Mutations in a minibinder against a phage gp6-like head-tail connector protein

Target, the gp6-like connector protein from Hyphomicrobiales: MRSLVEILTPAASAALTTLARVKGELDIKTKDDDEVLLAKINEASSDIEAALGFRVPKEDVKETFWHDTVSLPAAPISRTGLGTPPETTLFLSRKKVRSIASVVVDDETLDPSEYRVDGDAGLLDRLDSDGYPCVWRFCKSVIVTMTAGYILPGSSGRDLPYGIEGAVVALVSSYWASKGRDTTLRSEEIPGVIRRDYWVGAVGDPELLPPRILASLVQFRRFIAAVA

Starting binder, 89 residues in three helices: HHISNEEILELTLKGEKVIKELREILEANPDSYEVYYTYDQAVKMYQRINQKIFTALQKGDQKSLRAAVAELRQFIQAAEKLRDDLRAQ

Modelled complex:
């Protein structure tokens, strides 16, 4: 199953923390480095977002799901040894789903009683007429129109988890401390307890993050969002 | 016994690696229904396991976390075997 996301209302900002927060953390009292610090905030925000595996800021989006092939025959699941996962749940490409504007299955709009969202997790369950979970059956597509994502620091009503902002601040601090350092030295001083052999790029950019920062994000991560 | 964030990270990176390897096999065999179906099922199972871990972490539920981590270990072992079997073809 594949999906495509169309952004209907983009976020005003992608920065996951503020200049004031970072300057407070680093005890920087001058304006001399503000432009460089803002650039580091944007870089760190992008790197943390990649490691989380989903788009973090609040946006209005339309996600379309379809099959890669229309007539793919069912292979026996027993060959995988993994068991058959229930198809009652769609894994949305976004977390922190605030509202579902519509769900359209094969050009028919579902009544809100025919689905249930776990907004924090970005999960969308299909419901039958009695409210029990049932299978997402479709030939053409499932189209989900939603508002999803966090309100970022610096905006009224921020609800970005402080653990995520803290990781971004820590990463900016790491980039700031390594100004003029050899990038190989950073790799050598970070124990490869998680690396399988060499520090090679995995899904996203986890090799670019200090292991302690990446470990702090475990509870927020959605690895392999919308792959395939 | 508490499951550490470092242990969860290590296991999730292993799961991501085996999924990437199955995807590489799919890309080398785009017309194989067996490879496509194996990849699709592996991704769905891994996503569900990760969601169980996420939910358990948010609730501070160590019993559910231990069960989900055990599920993840079993998934990795099974997926690595499937990868090896597909490569042998």

The site had two main parts. Binder helix 1 lay against target Leu214, Ala215 and Val218 and continued toward target Arg221 and Phe223. Helix 2 reached from that region across target Phe91 to a long loop, roughly target Asp68 to Thr88, which helix 3 also touched. All structures and changes in binding described here were computed, and none was checked by experiment. Below, residues belong to the binder unless marked as the target's.

Design 1. N50Y put an aromatic ring in place of Asn50, a helix 2 residue that touched target Phe223. Predicted affinity stayed about level, and the starting design remained the baseline. Tyr50 lay along target Arg221, Arg222 and Phe223 and hydrogen-bonded to the backbone of target Arg221. The contacts did not explain why this wider footprint brought no gain.

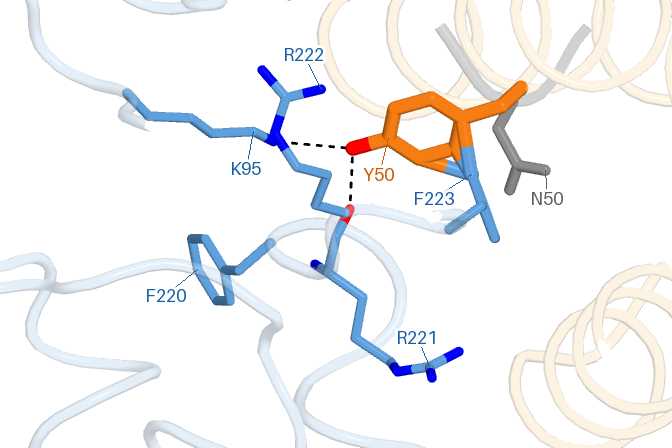
N50Y near target Arg221, Arg222 and Phe223, with the old side chain in gray, the new one in orange and target residues in blue. Here and below, any dashes link polar atoms that lie close in one sampled model; a bond that most other predictions lack is treated as absent in the text.

Design 2. N5W replaced Asn5 on helix 1, which rested against target Ala215 and hydrogen-bonded to its backbone. The mutation was predicted to impair binding severely and was dropped. The binder could no longer be placed reliably on the target. A small amide can approach a backbone closely, and the much larger indole probably did not fit that space.

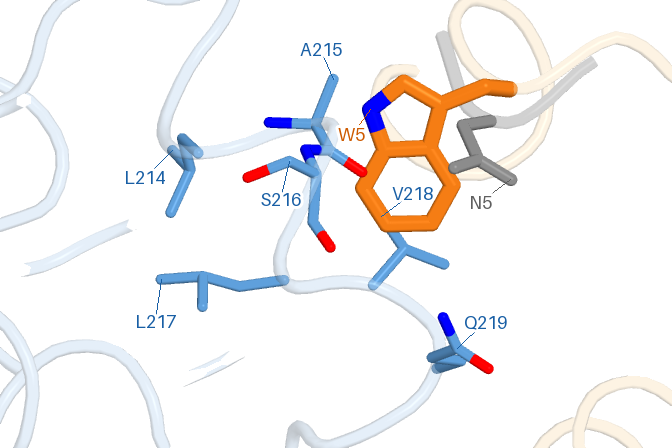
N5W overlaid on the baseline pose, beside target Leu214, Ala215 and Val218.

Design 3. Y36F and Y37L changed adjacent tyrosines on helix 2, which touched target Asp68 and Ala75, respectively. Predicted affinity fell, and the pair was not kept. The modelled complex was too uncertain to assign new contacts. Both hydroxyls and one ring had gone, any of which might have helped hold the target loop, but the two mutations were not tested separately.

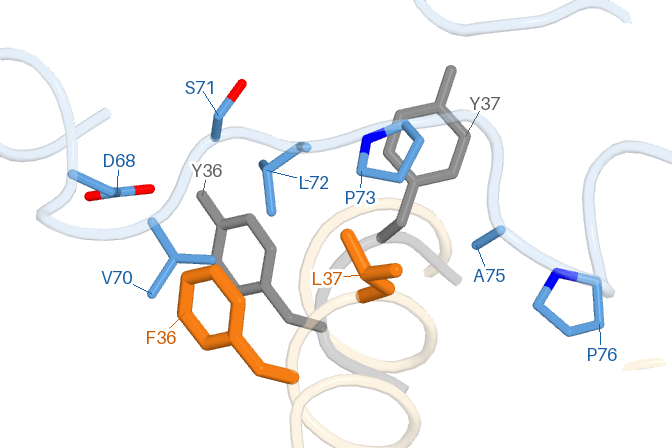
Y36F and Y37L with target Asp68, Val70, Leu72 and Ala75.

Design 4. Q47M exchanged the amide of Gln47, which lay against target Phe91 from helix 2, for a thioether. Binding was predicted to be essentially unchanged, so the baseline stood. Met47 touched the same ring. The two side chains have similar reach, which may have mattered more here than polarity.

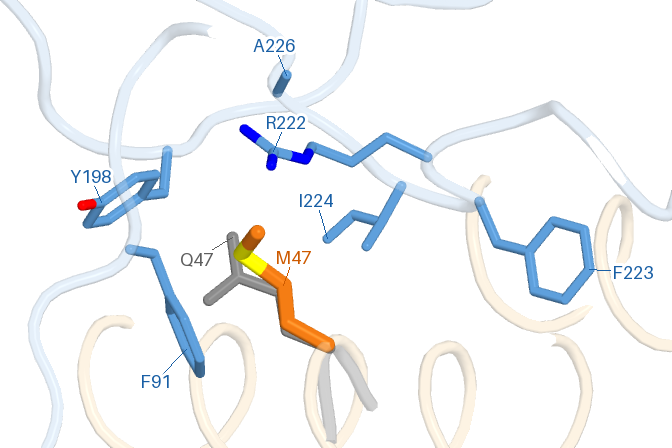
Q47M with target Phe91, Phe223 and Ile224.

Design 5. I8A shortened Ile8, a helix 1 residue in contact with target Val218. This was predicted to improve binding, and it became the baseline. Ala8 only grazed the valine. Elsewhere, Tyr37 gained a hydrogen bond to the backbone of target Ala75, while Asp40 lost one to the backbone of target Met1. Removing a branched side chain may have relieved crowding and let the binder settle differently.

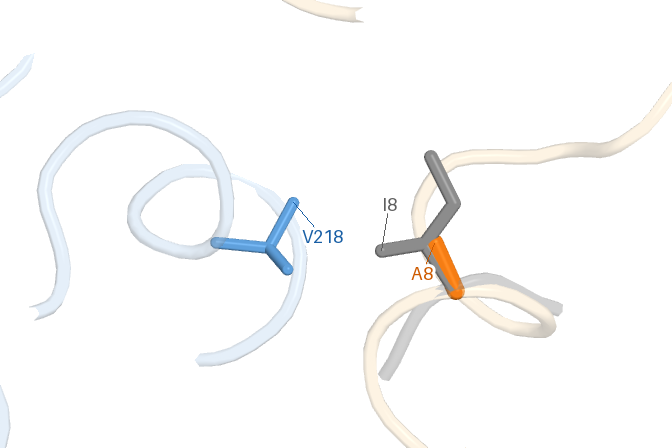
I8A beside target Val218.

Design 6. L9F and Q89N were made together. Leu9 on helix 1 sat among target Leu214, Ala215 and Val218, while Gln89 at the binder's C-terminus had no lasting target partner. The design was expected to be a much weaker binder and was set aside. No dependable binding arrangement emerged. A rigid ring crowding the leucine's hydrophobic patch seemed the likelier cause, although L9F was never made alone.

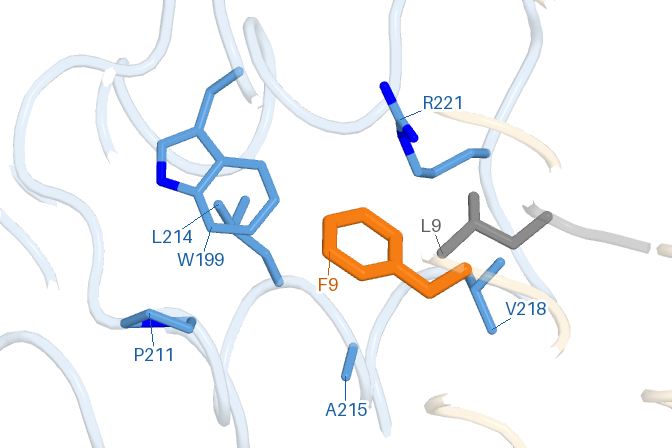
L9F among target Leu214, Ala215 and Val218.

Design 7. N5E and R23E placed glutamates near opposite ends of helix 1. Asn5 had touched target Ala215 and Val218 and hydrogen-bonded to the alanine's backbone, and Arg23 had touched target Ala226. Predicted affinity fell sharply, and neither mutation was retained. The binder's position became uncertain. A charged glutamate cannot donate a hydrogen bond as asparagine can, and the pair also made an already acidic helix more negative. Either effect could have contributed.

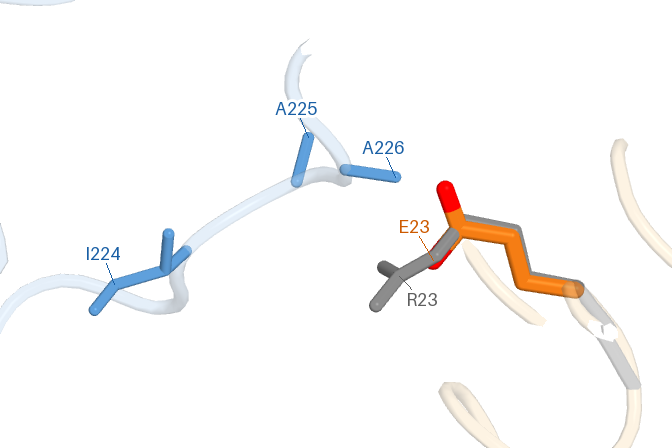
R23E overlaid on the baseline pose, near target Ile224, Ala225 and Ala226.

Design 8. E16L and M45I altered both parts of the interface. Glu16 on helix 1 formed a salt bridge with target Arg221 and touched target Phe223, while Met45 on helix 2 met target Leu82. Together they were predicted to impair binding greatly, and both were discarded. There was no trustworthy complex to inspect. Leucine cannot form the salt bridge, and beta-branched isoleucine may fit the loop less readily than flexible methionine, but the loss could not be assigned to either.

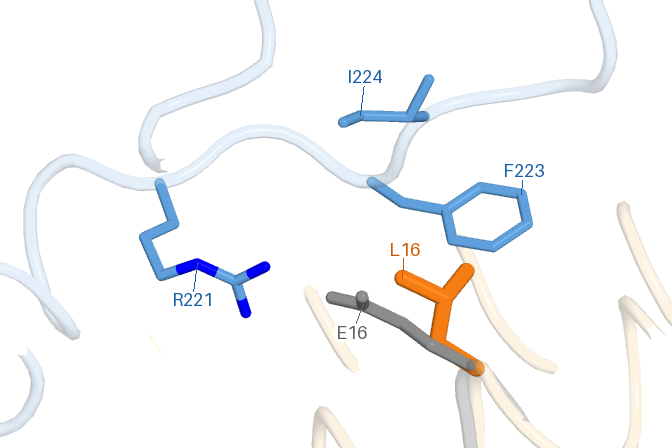
E16L overlaid on the baseline pose, with target Arg221, Phe223 and Ile224.

Design 9. L86Q introduced a polar side chain late in helix 3, where Leu86 had no consistent contact with the target. Predicted affinity hardly moved, and the baseline was unchanged. Gln86 also stayed clear of the interface, which probably explained the tolerance. Some contacts lapsed elsewhere, including the hydrogen bond from Tyr37 to target Ala75, without evident cost.

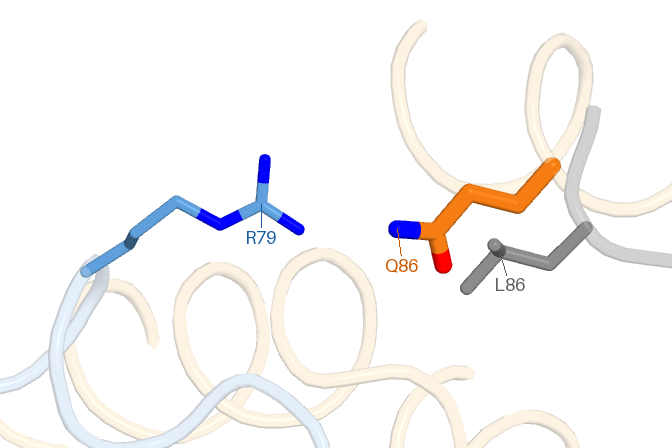
L86Q with target Arg79.

Design 10. R23S and N50L changed Arg23 on helix 1, which touched target Ala226, and Asn50 on helix 2, which in this baseline only brushed target Phe223. The result was expected to be a weaker binder and was not carried forward. Ser23 scarcely reached target Ala226 and Val227, while Leu50 settled against target Phe223. Arg48 traded target Pro86 for Phe91, and Lys44 lost target Pro85. Both designs that replaced Arg23 fared worse, suggesting a use for its length or charge, but each carried a second mutation.

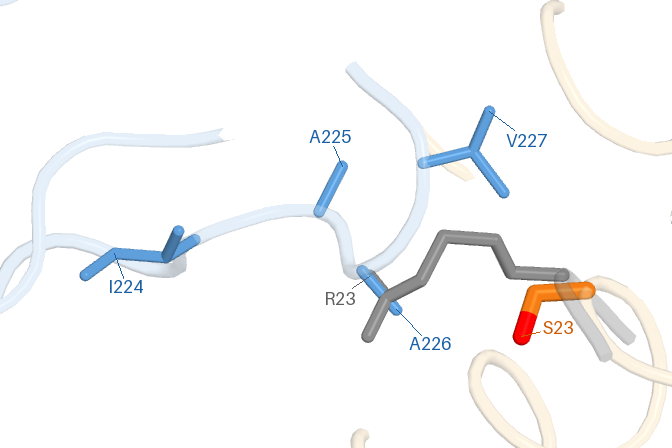
R23S near target Ala225, Ala226 and Val227.

Design 11. A78L enlarged Ala78 on helix 3, which lay against target Thr80. No clear change in binding was predicted, so the baseline kept alanine. Leu78 found no persistent partner on the target. Gln41 gained a hydrogen bond to target Thr84, while Tyr33 lost target Pro73 and Tyr37 lost target Ala75. These shifts along the loop may have offset one another.

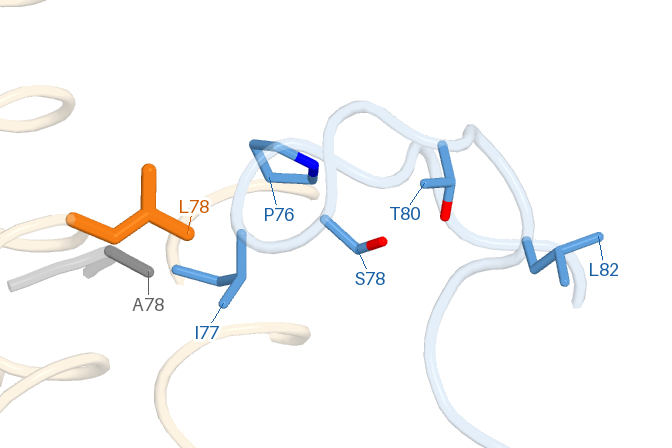
A78L with target Ile77, Thr80 and Leu82.

Design 12. D85E added a methylene to Asp85, a helix 3 residue that did not regularly reach the target. The design was expected to bind about as well as the baseline and was not adopted. Glu85 formed a salt bridge with target Arg79, which Leu82 now touched too. An exposed ion pair often repays little more than the cost of displacing water, as may have happened here.

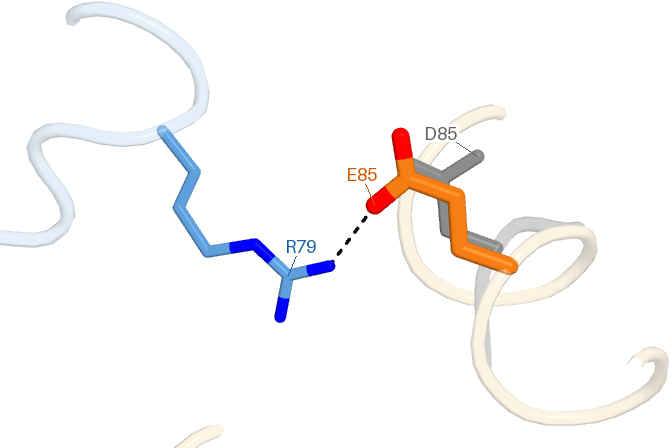
D85E beside target Arg79.

Design 13. E34D shortened Glu34 on helix 2, which had paired with target Arg79 in the starting design but had no stable partner in the baseline. Predicted affinity was comparable, and glutamate stayed. Asp34 made a salt bridge to that arginine, while Tyr37 lost its contact with target Ala74 and its hydrogen bond to target Ala75. Pairing with target Arg79 again appeared to be worth little.

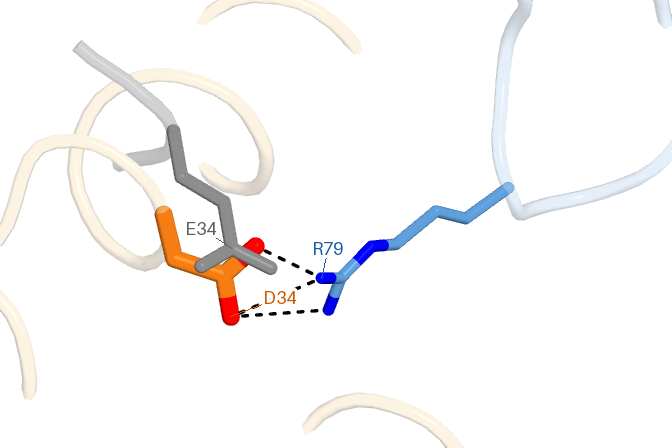
E34D beside target Arg79.

Design 14. Q58I replaced Gln58, which made only glancing contact with target Gln219 from the end of helix 2. Predicted affinity fell steeply, and the mutation was rejected. The variant's placement on the target was unresolved. So slight an original contact did not explain so large a loss, though a branched hydrophobic residue may have been poorly suited to this helix end.

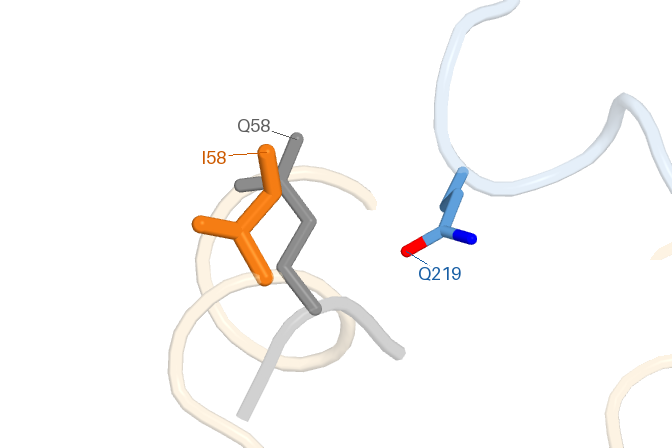
Q58I near target Gln219.

Design 15. R48Y put a ring in the middle of helix 2, where Arg48 lay along target Pro85 and Pro86. Predicted affinity rose, and R48Y joined I8A in the baseline. Tyr48 rested against target Pro86, and Gln41 picked up target Pro85. Asp40 and Gln47 gained hydrogen bonds to the backbones of target Met1 and Phe223, respectively, while Tyr36 and Tyr37 lost some loop contacts. Aromatic faces stack well on proline rings, a plausible reason for the gain.

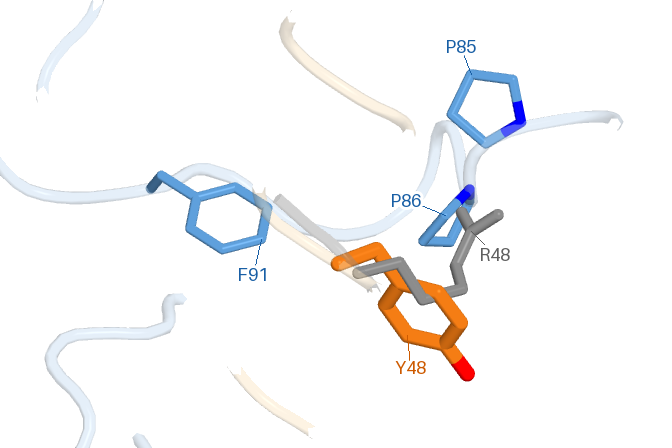
R48Y with target Pro85, Pro86 and Phe91.

Design 16. E6L removed the charge of Glu6, a helix 1 residue touching target Ala215. The predicted effect on binding was neutral, and the baseline held. Leu6 kept the same contact, suggesting that the aliphatic part of either side chain was enough.

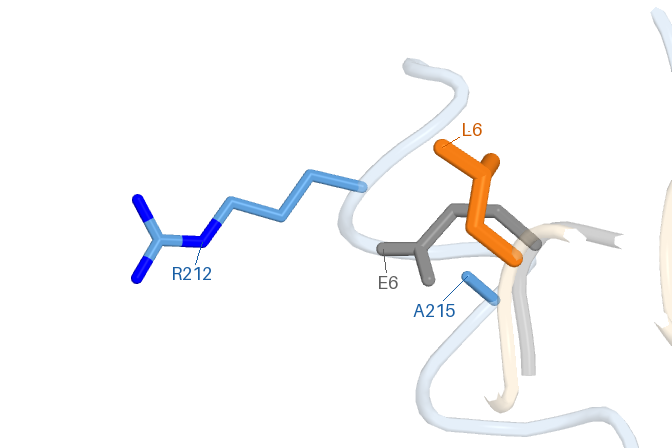
E6L near target Arg212 and Ala215.

Design 17. F54L and A78L combined a smaller residue on helix 2 with a larger one on helix 3. Phe54 had touched target Val218, Gln219 and Arg221, and Ala78 now lay against target Gly81. The pair was predicted to improve binding greatly, and both were kept. Leu54 retained only target Gln219, while Leu78 reached target Gly81 and Leu82. Tyr33 gained target Ile77 and Tyr37 gained target Thr80. Meanwhile, Asn5 and Asp40 lost their hydrogen bonds to the target backbone, and Asp40 came near the like charge of target Asp68. Less bulk at position 54 may have let the binder seat more closely against the loop. A78L had been neutral on an earlier baseline and F54L was never tried alone, so the gain could not be credited to one mutation.

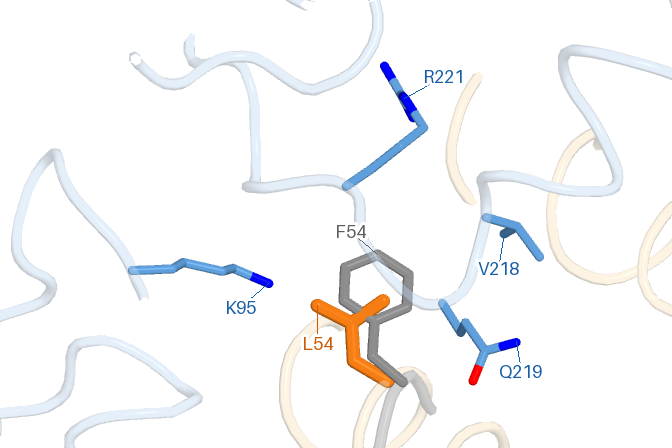
F54L with target Val218, Gln219 and Arg221.

Design 17 was the best overall. It carried I8A, R48Y, F54L and A78L, had a confidently modelled interface and was expected to be a much stronger binder than the start.

Final sequence: HHISNEEALELTLKGEKVIKELREILEANPDSYEVYYTYDQAVKMYQYINQKILTALQKGDQKSLRAAVAELRQFIQLAEKLRDDLRAQ

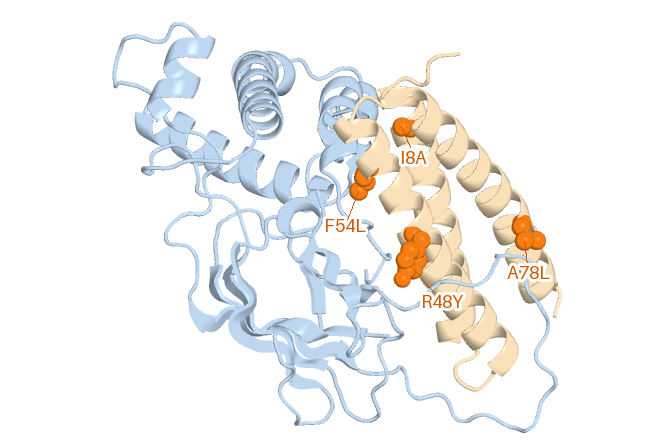
The final complex, with the target in pale blue, the binder in pale orange and the side chains of I8A, R48Y, F54L and A78L as orange spheres.

Against the target helix, the predictions favored modest side chains: Asn5 and Leu9 on target Ala215 and Val218, alanine at position 8, and Leu54 by target Gln219. Nearby, the best design kept Glu16 paired with target Arg221 and Gln58 hydrogen-bonded to the backbone of target Gln219, while Ile19, Tyr46 and Gln47 gathered around target Phe223.

Along the target loop, they favored aromatic and aliphatic surfaces. In the final model, Tyr48 lay against target Pro85, Pro86 and Phe91 and hydrogen-bonded to the backbone of target Glu87 through Thr89. Met45, Phe75, Leu78 and Leu82 surrounded the target's own Leu82, and Tyr33, Tyr36 and Tyr37 covered the earlier stretch of the loop.

The predictions argued against tryptophan at position 5 and isoleucine at 58. With less certainty, because the mutations came in pairs, they also discouraged enlarging Leu9, making Asn5 acidic or replacing Glu16, Arg23, Tyr36, Tyr37 or Met45. Salt bridges to target Arg79 and extra contacts at position 50 brought no clear gain in predicted affinity, so side-chain fit appeared to matter more than simply touching more of the target.